User: The target is a bacterial mRNA interferase: MVKEFEVYLVNLDPTVGLEIKKTRPCVVLSSAEMNSVLGTVIIAPMTTTLRGYPSRLEIRFQSKFCEICLDQIRAVDESRLSKNSLGRLKQEDIDEVKDTMVEMFKL

The starting antibody Fv is: VH: QVQLVQSGAEVKKPGSSVKVSCKASGGILNNRRISWVRQAPGQGLEYLGYINLFNGHPNYNEKFKGRVTITADKSTSTAYMELSSLRSEDTAVYYCARPVLDEEDDSNYAFVWGQGTMVTVSS VL: DVVMTQSPLSLPVTLGQPASISCRSSQSLLDSDGNTYLNWFQQRPGQSPRRLIYKVSNRVSGVPDRFSGSGSGTDFTLKISRVEAEDVGVYYCMQFDGKEWTFGQGTKLEIK

Co-folded model of the target and the binder:
């Protein structure tokens, strides 16, 4: 079962233009309930290239500096995800991801 | 170029509060976290916390939790640090600082500092 | 929490002589990516802090080569090979983990 705020390696290819590509860590944003029913998950890619855009949240995950790229949220088939989770975000990072999405979507 | 401009010096009485502003301007990346650091006379630097100017999310040093409130006005790109129940030991220069992309190493951070705000608490 | 301890806290030095400042952390600062995000800052009287060294030993552009950093794990050193009058101020080791700042207590360098 794929749970929200867990990080998986995700194959993002194929992509077009400025879409973030390759296989990389991505955080799951959609709830476990939705994931189990739909067969797709909503994810945000993570990168070690620090750009500092408003929609990109700087975190430290497994001792690495990275950005969660909330400007690149996408739905993917669950078969694109690695078998095992790399781990869950810390609660403080989860809270800030939520606050960023609230502002990004003017909710 | 990113710049941080702070509000002017303040003289306060014990038991009152102070609110220091930090206006961010310039640069492409205009929504980074603004950190607050203080320095009492003859003492070292102390981290207080930060605010994310985009999402309004604060983070606090546990030592100051309950007395410090850090807020933001996104429309003016301004962060605020408010310290309540002031005591004489809160006399310090208060700095804001912003991590920025390091021109020396693009996987690292450099830092932009405000000019500092002297807050004097005296009875 | 990581605690960083500097020694000495006060460092009177004769002009032209070397100076050495130690920084010790309560936990290893070695990251899983093989880097150590340990900075050295200089603060001249009445001024904001200025970054001298990043990632233990890398000198910021414009910082004189008489400044050098070294160390690993929990023990770090800033050296000034030949102290000049402009070097008067307080020196801090600092770790920035992408979110939080952890400072040493500072070392006040003075000309005697």
């Amino acid at each position: 079962m794929v749970k929200e705020f867990e990080v998986y390696l995700v194959n993002l290819d194929p992509t077009v233009g400025l879409e973030i590509k390759k296989t990389r860590p991505c955080v799951v944003l959609s709830s476990a309930e939705m994931n189990s029913v739909l067969g797709t998950v909503i994810i945000a890619p993570m990168t070690t290239t620090l750009r500092g855009y408003p929609s990109r949240l700087e975190i430290r995950f497994q001792s690495k500096f990275c950005e969660i790229c909330l400007d690149q949220i996408r739905a993917v088939d669950e078969s694109r995800l690695s078998k095992n989770s790399l781990g869950r975000l810390k609660q403080e990072d989860i809270d800030e991801v939520k606050d960023t999405m609230v502002e990004m979507f003017k909710l | 170029q990113v710049q941080l401009v702070q509000s002017g010096a303040e003289v306060k009485k014990p038991g009152s509060s102070v609110k220091v502003s930090c206006k961010a301007s310039g640069g492409i990346l205009n929504n980074r976290r603004i950190s607050w650091v203080r320095q009492a006379p003859g003492q070292g630097l102390e981290y207080l916390g930060y605010i994310n100017l985009f999402n309004g999310h604060p983070n606090y040093n546990e030592k100051f939790k309950g007395r410090v409130t850090i807020t933001a006005d996104k429309s003016t790109s301004t962060a605020y640090m408010e310290l309540s129940s002031l005591r004489s030991e809160d006399t310090a220069v208060y700095y804001c600082a912003r991590p920025v992309l390091d021109e020396e190493d693009d996987s690292n951070y450099a830092f932009v500092w405000g000019q500092g705000t002297m807050v004097t608490v005296s009875s | 929490d990581v605690v960083m301890t500097q020694s000495p806290l006060s460092l009177p030095v004769t002009l032209g002589q070397p100076a050495s400042i130690s920084c010790r952390s309560s936990q290893s600062l070695l990251d899983s990516d093989g880097n150590t995000y340990l900075n050295w800052f200089q603060q001249r009287p009445g001024q904001s802090p200025r970054r001298l060294i990043y990632k233990v030993s890398n000198r910021v552009s414009g910082v004189p080569d008489r400044f050098s950093g070294s160390g690993s794990g929990t023990d770090f050193t800033l050296k000034i090979s030949r102290v000049e009058a402009e070097d008067v101020g307080v020196y801090y080791c600092m770790q920035f983990d992408g979110k939080e700042w952890t400072f040493g207590q500072g070392t006040k360098l003075e000309i005697k």

Expert: All structures and binding outcomes here are computed by a model; none is measured.

User: Numbering sequentially along each chain, the first step is heavy p.Tyr50Val. This CDR-H2 tyrosine hydrogen-bonds to target Glu96. What happens?

Expert: The modelled interface deteriorates sharply, and the start remains the running best. No reliable pose emerges. Valine has neither the ring nor the hydroxyl, so it probably cannot fill the space leading to target Glu96.

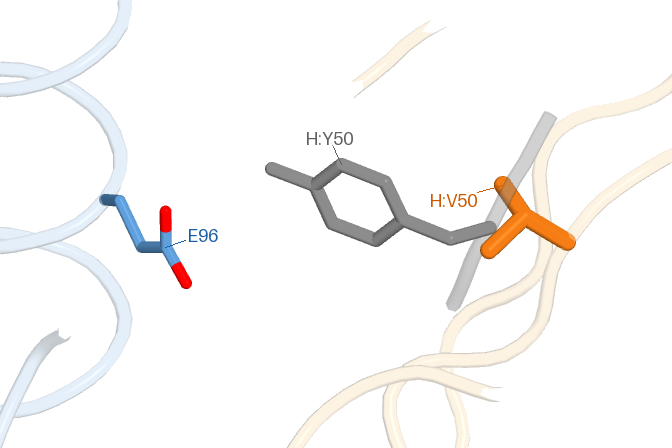
Heavy p.Tyr50Val beside target Glu96, with the old side chain gray, the new one orange and the target blue. Throughout, dashed lines are the polar contacts of just the one model drawn; only those that persist from model to model count as bonds in the text.

User: What about heavy p.Leu29Gly/p.Asn52Leu/p.Ser107Asn with light p.Ser32Ile? Heavy Leu29 grazes target Arg51, Gly52 and Tyr53, and heavy Ser107 grazes target Leu50. Heavy Asn52 hydrogen-bonds to target Glu96, and light Ser32 to the target Gln62 backbone.

Expert: The set is computed to be unfavorable and is dropped. In a different pose, heavy Leu52 meets target Leu50, heavy Asn107 brushes target Lys22, and heavy Gly29 has no stable partner. Light Ile32 lies against target Pro25, Phe61 and Gln62. Losing hydrogen bonds may allow the reorientation, but no single mutation can be blamed.

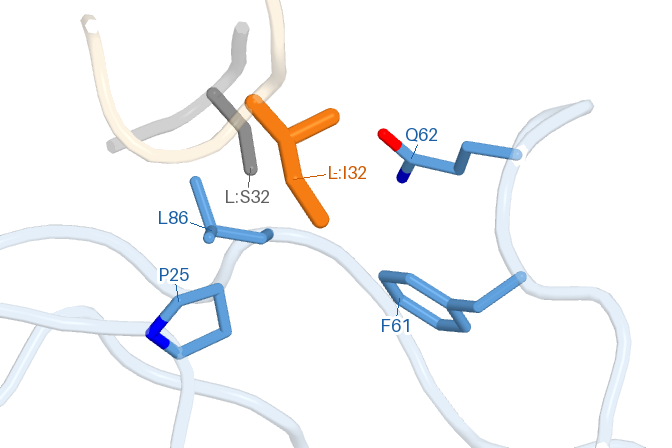
Light p.Ser32Ile near target Pro25, Phe61 and Gln62, with the old binder overlaid on the new pose.

User: And heavy p.Asn52Tyr alone, replacing that partner of target Glu96?

Expert: It is far less likely to bind, by the model, so asparagine stays. The variant cannot be placed with confidence. This spot probably suits a small polar side chain, which would also fit the leucine result.

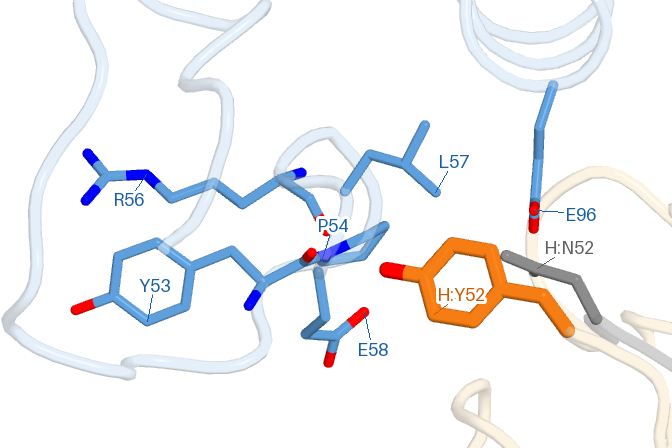
Heavy p.Asn52Tyr overlaid on the earlier pose, near target Pro54, Leu57, Glu58 and Glu96.

User: Heavy His57 rests against target Asp95 and Glu96 and hydrogen-bonds to target Asp99. How does heavy p.His57Gln fare?

Expert: It is computed to be strongly unfavorable and is discarded. There is no dependable pose. Glutamine can also form hydrogen bonds, so the flat ring's fit against this acidic helix may matter.

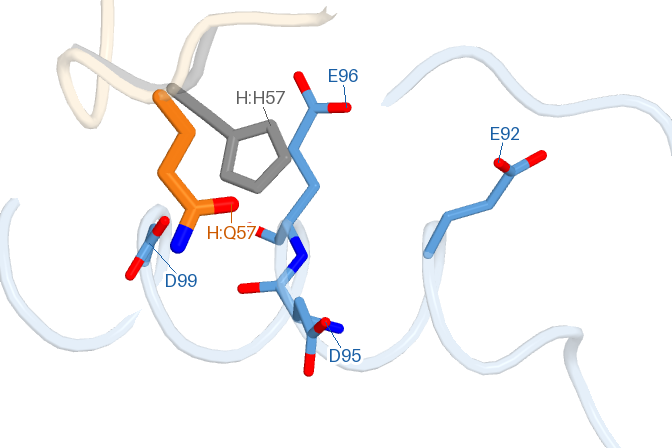
Heavy p.His57Gln overlaid on the earlier pose, with target Glu92, Asp95, Glu96 and Asp99.

User: Next is light p.Tyr37Gly, where a CDR-L1 tyrosine leans on target Phe65.

Expert: The modelled interface deteriorates badly, so tyrosine is retained. No convincing arrangement appears. Glycine removes the aromatic contact and may also loosen the loop.

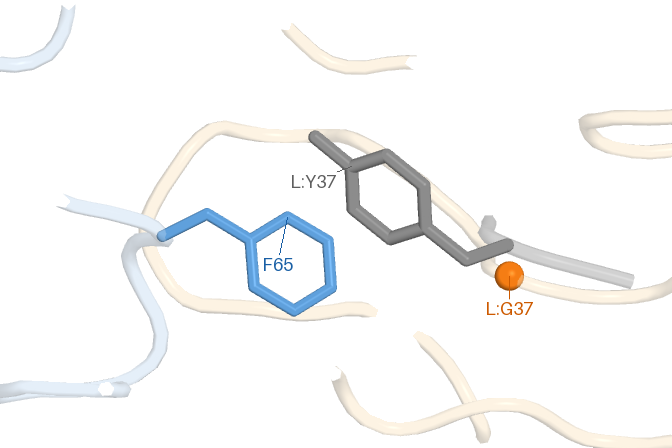
Light p.Tyr37Gly overlaid on the earlier pose, beside target Phe65.

User: Heavy Arg32, in CDR-H1, forms a salt bridge with target Glu58. What does heavy p.Arg32Gln do?

Expert: The modelled interface improves, making this the running best. Glutamine packs against target Pro54, and heavy Asn55 gains a hydrogen bond to target Glu96. A shorter, neutral side chain may suit this target loop well enough to outweigh the salt bridge.

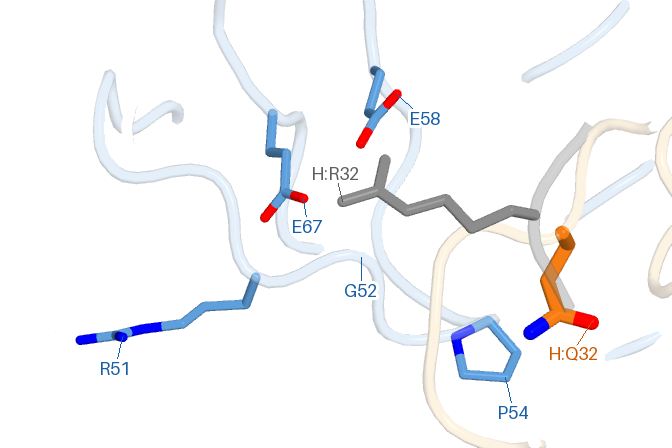
Heavy p.Arg32Gln with target Arg51, Gly52, Pro54, Glu58 and Glu67.

User: What of heavy p.Phe54Asn? This CDR-H2 ring contacts target Pro54, Thr100, Glu103 and Met104.

Expert: By the model, the variant is much less likely to bind, and it is set aside. Its placement is uncertain. A small polar amide probably cannot cover the largely nonpolar patch between the target's loop and helix.

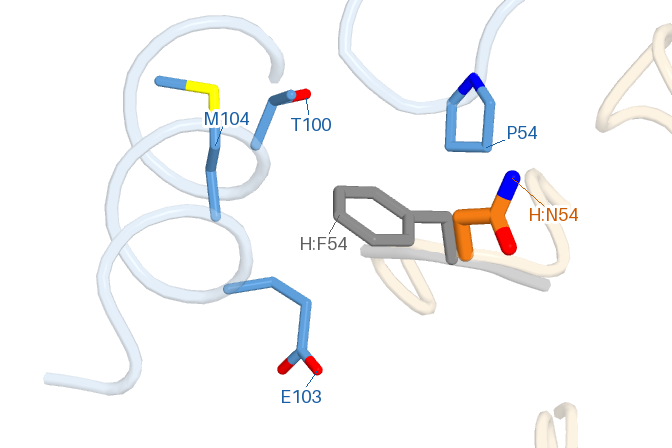
Heavy p.Phe54Asn overlaid on the earlier pose, among target Pro54, Thr100, Glu103 and Met104.

User: Light Gly98, in CDR-L3, skims target Glu58 and Phe65. How about light p.Gly98Pro?

Expert: This is computed to be favorable and joins heavy Gln32 in the running best. Proline nestles against target Glu58, Ile59 and Phe65. Light Phe96 now reaches target Phe65 too, and salt bridges form from light Asp97 to target Arg60 and from light Lys99 to target Glu96. Proline likely adds packing surface while steadying its neighbors.

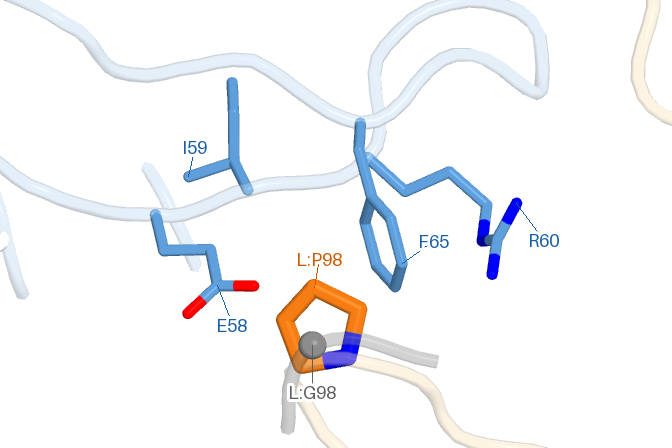
Light p.Gly98Pro with target Glu58, Ile59, Arg60 and Phe65.

User: Then light p.Asp97Tyr, at the aspartate paired with target Arg60?

Expert: The modelled interface deteriorates, and aspartate stays. Tyrosine hydrogen-bonds to target Arg60 and lies against it and target Phe65. However, light Phe96 loses target Phe65, and light Pro98 loses target Ile59. The ring sacrifices a charge pair and seems to displace its neighbors.

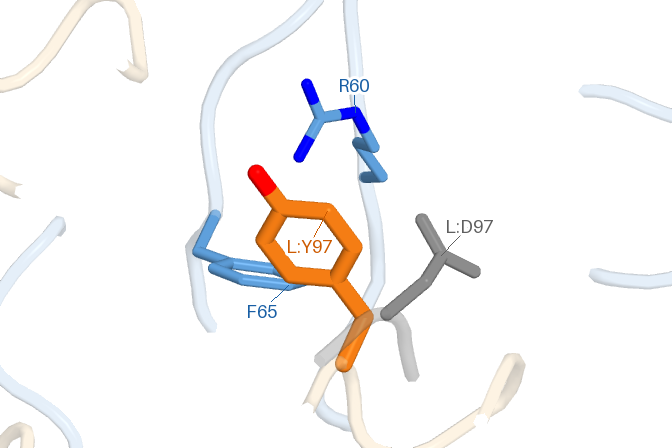
Light p.Asp97Tyr beside target Arg60 and Phe65.

User: Heavy Arg33 hydrogen-bonds to the target Glu58 backbone and forms a salt bridge with target Glu96. What follows from heavy p.Arg33Lys?

Expert: It is about equally likely to bind, by the model, so the running best keeps arginine. Lysine pairs with target Glu58 instead, and heavy Tyr50 loses its hydrogen bond to target Glu96. Either acid may serve a positive charge here, and heavy Tyr50 apparently offers more than that bond.

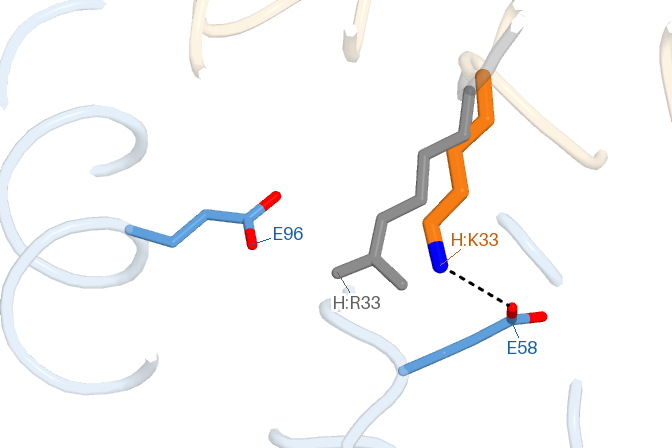
Heavy p.Arg33Lys with target Glu58 and Glu96.

User: Consider light p.Ser32Asp/p.Asp97Glu/p.Pro98Val/p.Lys99Arg. On the target, the serine touches Gln62 and Lys64; the aspartate, Arg60; the proline, Glu58, Ile59 and Phe65; and the lysine, Glu92, Asp93 and Glu96.

Expert: Together they are computed to be highly unfavorable, and none is kept. The pose shifts, putting light Asp32 on target Thr48, light Glu97 on target Phe65 and light Val98 on target Glu58. Light Arg99 retains salt bridges to target Asp93 and Glu96 while reaching target Glu58, Ile59 and Phe65. Heavy Arg33 trades its previous bonds for a salt bridge to target Glu58, and heavy Asn31 replaces heavy Gln32 against target Pro54. Reshaping the light loops may disturb both chains, though individual effects cannot be separated.

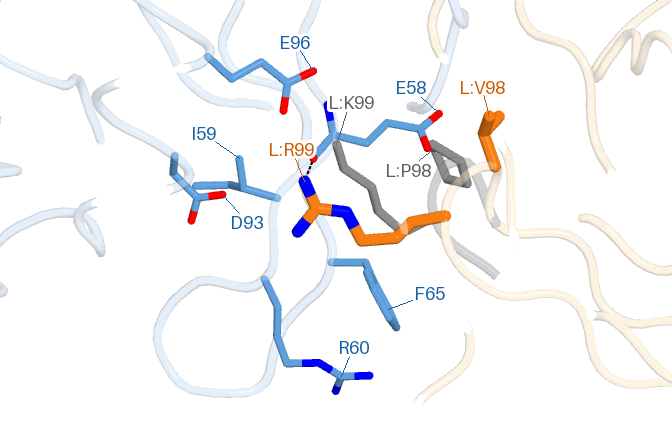
Light p.Pro98Val/p.Lys99Arg near target Glu58, Ile59, Phe65, Asp93 and Glu96, with the old binder overlaid on the new pose.

User: How does heavy p.His57Gln behave in the present running best? The histidine still contacts target Asp95, Glu96 and Asp99.

Expert: Again the modelled interface deteriorates severely, and histidine remains. No trustworthy pose results, suggesting that the gains elsewhere cannot make up for this ring.

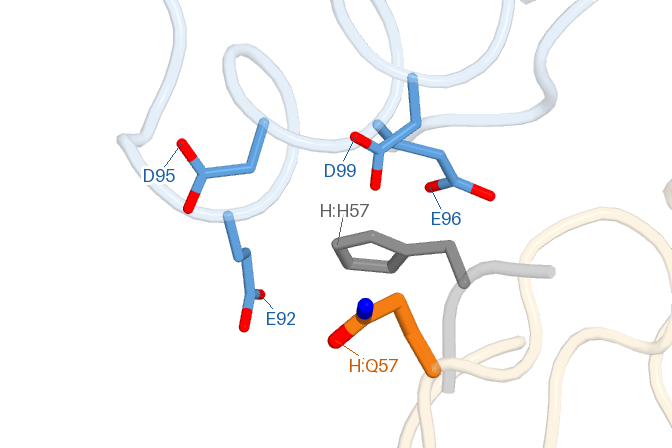
Heavy p.His57Gln near target Glu92, Asp95, Glu96 and Asp99.

User: Heavy Asn31 shares a backbone-to-backbone hydrogen bond with target Gly52. And heavy p.Asn31Leu?

Expert: That variant is less likely to bind, by the model, and is not carried forward. Leucine sits against target Pro54 instead. Heavy Tyr50 gains packing with target Glu96, while heavy Lys74 nears the like-charged target Lys106. The nonpolar side chain may draw CDR-H1 away from its backbone pairing.

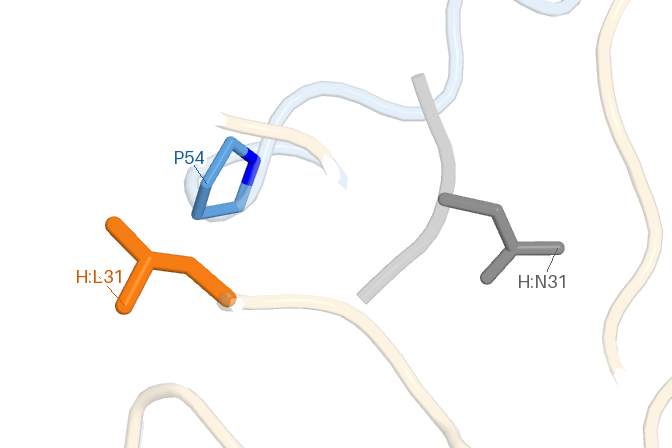
Heavy p.Asn31Leu beside target Pro54, with the old binder overlaid on the new pose.

User: What about heavy p.Phe54Leu, at the ring touching target Pro54, Thr100, Glu103 and Met104?

Expert: It is computed to be very unfavorable, so phenylalanine stays. The model finds no clear pose. Taken with the asparagine result, this suggests the patch needs a broad aromatic surface as well as hydrophobicity.

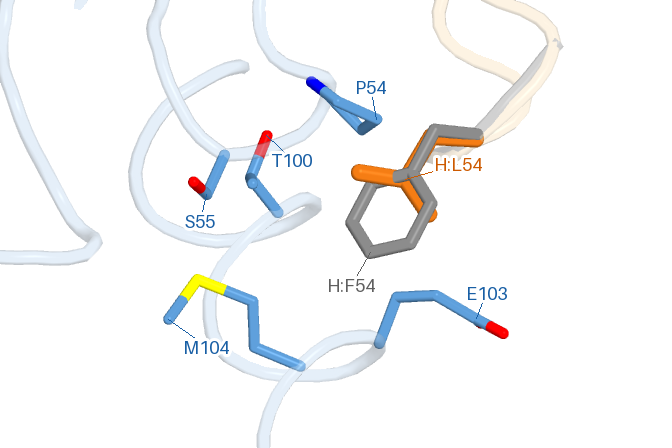
Heavy p.Phe54Leu among target Pro54, Ser55, Thr100, Glu103 and Met104.

User: Heavy Asp102, in CDR-H3, has no lasting target contact. What does heavy p.Asp102Leu change?

Expert: The modelled interface holds roughly level, and the running best stands. Leucine finds no partner either, though heavy Lys74 approaches target Lys106. The position probably contributes little.

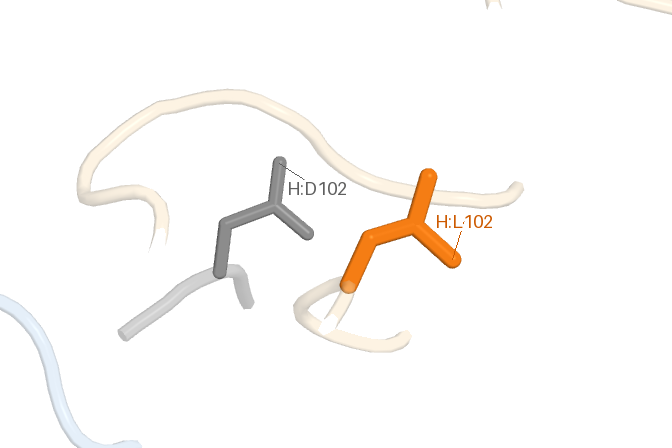
Heavy p.Asp102Leu, with no target residue close enough to draw.

User: Light Glu100, in CDR-L3, also lacks a consistent target contact. And light p.Glu100Arg?

Expert: The variant is more likely to bind, by the model, and becomes the running best. Arginine makes no stable contact itself. Heavy Tyr50 gains packing with target Glu96, heavy Asp106 forms a backbone hydrogen bond with target Leu50, and heavy Lys74 nears target Lys106. Direct contacts do not explain the result; the charge reversal may ease longer-range repulsion from this acid-rich site.

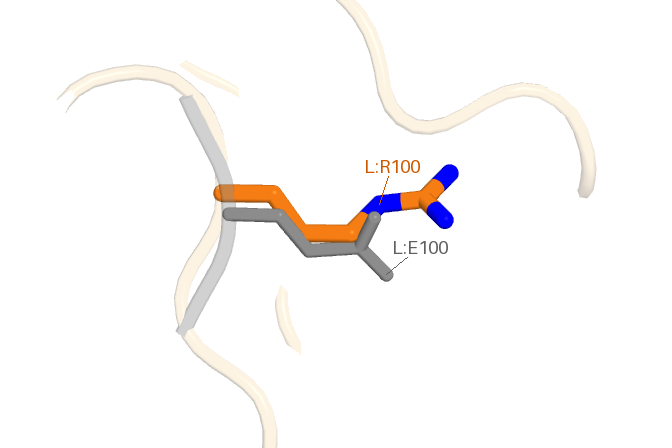
Light p.Glu100Arg, with no target residue within drawing range.

User: Now take heavy p.Leu29Ser/p.Gln32Met/p.Asn55Ser/p.Asp106Ser. On the target, the leucine touches Tyr53, the glutamine Pro54, and the aspartate the Leu50 backbone. The asparagine lies against target Asp99 and Thr100, hydrogen-bonding to the latter.

Expert: The modelled interface improves, and all four enter the running best. Heavy Met32 keeps the contact with target Pro54, and heavy Ser55 rests on target Asp99 and Thr100 without the hydrogen bond. Heavy Ser29 and Ser106 only brush target Pro54 and Leu50, respectively. Heavy Asn30 gains packing with target Gly52 and Tyr53, and heavy Asn31 bonds to the target Gly52 backbone instead of target Glu58. Heavy Tyr109 loses its bond to target Glu67, and light Asp31 its packing with target Ser63. CDR-H1 may fit the target loop better, but no mutation can be credited alone.

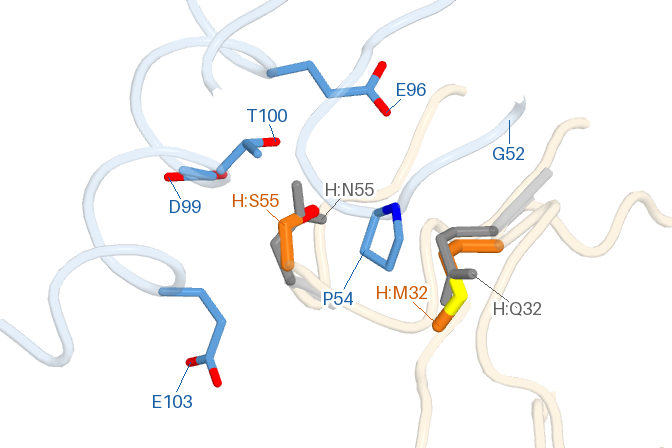
Heavy p.Gln32Met/p.Asn55Ser near target Gly52, Pro54, Asp99 and Thr100.

User: Which variant ranks highest overall?

Expert: It carries heavy p.Leu29Ser/p.Arg32Met/p.Asn55Ser/p.Asp106Ser and light p.Gly98Pro/p.Glu100Arg. By the model, it is far more likely to bind than the start, and its interface is confidently predicted.

Its sequence is: VH: QVQLVQSGAEVKKPGSSVKVSCKASGGISNNMRISWVRQAPGQGLEYLGYINLFSGHPNYNEKFKGRVTITADKSTSTAYMELSSLRSEDTAVYYCARPVLDEEDSSNYAFVWGQGTMVTVSS VL: DVVMTQSPLSLPVTLGQPASISCRSSQSLLDSDGNTYLNWFQQRPGQSPRRLIYKVSNRVSGVPDRFSGSGSGTDFTLKISRVEAEDVGVYYCMQFDPKRWTFGQGTKLEIK

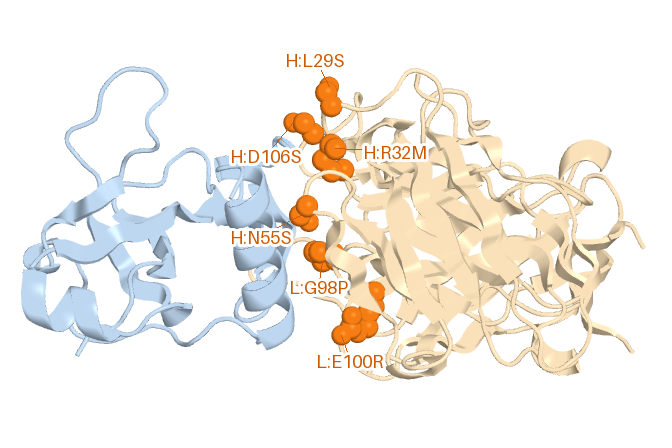
The whole complex, with the target pale blue, the binder pale orange and side chains that differ from the start as orange spheres.

User: What does this target want from a binder?

Expert: Along the target's acidic helix, the predictions favor tyrosine at heavy 50, a small polar asparagine at heavy 52 and histidine at heavy 57, with positive charges at heavy 33 and light 99. They favor phenylalanine at heavy 54, between target Pro54 and Met104, and a neutral side chain at heavy 32 against target Pro54.

Around target Phe65, they prefer aromatic light Tyr37 and rigid light Pro98, with light Asp31 and Asp97 pairing with target Arg60. Arginine is preferred over glutamate at light 100, even without direct contact.

The predictions argue against removing the rings at heavy 50, 54 and 57 or light 37, adding bulk at heavy 52 or light 97, and placing leucine at heavy 31.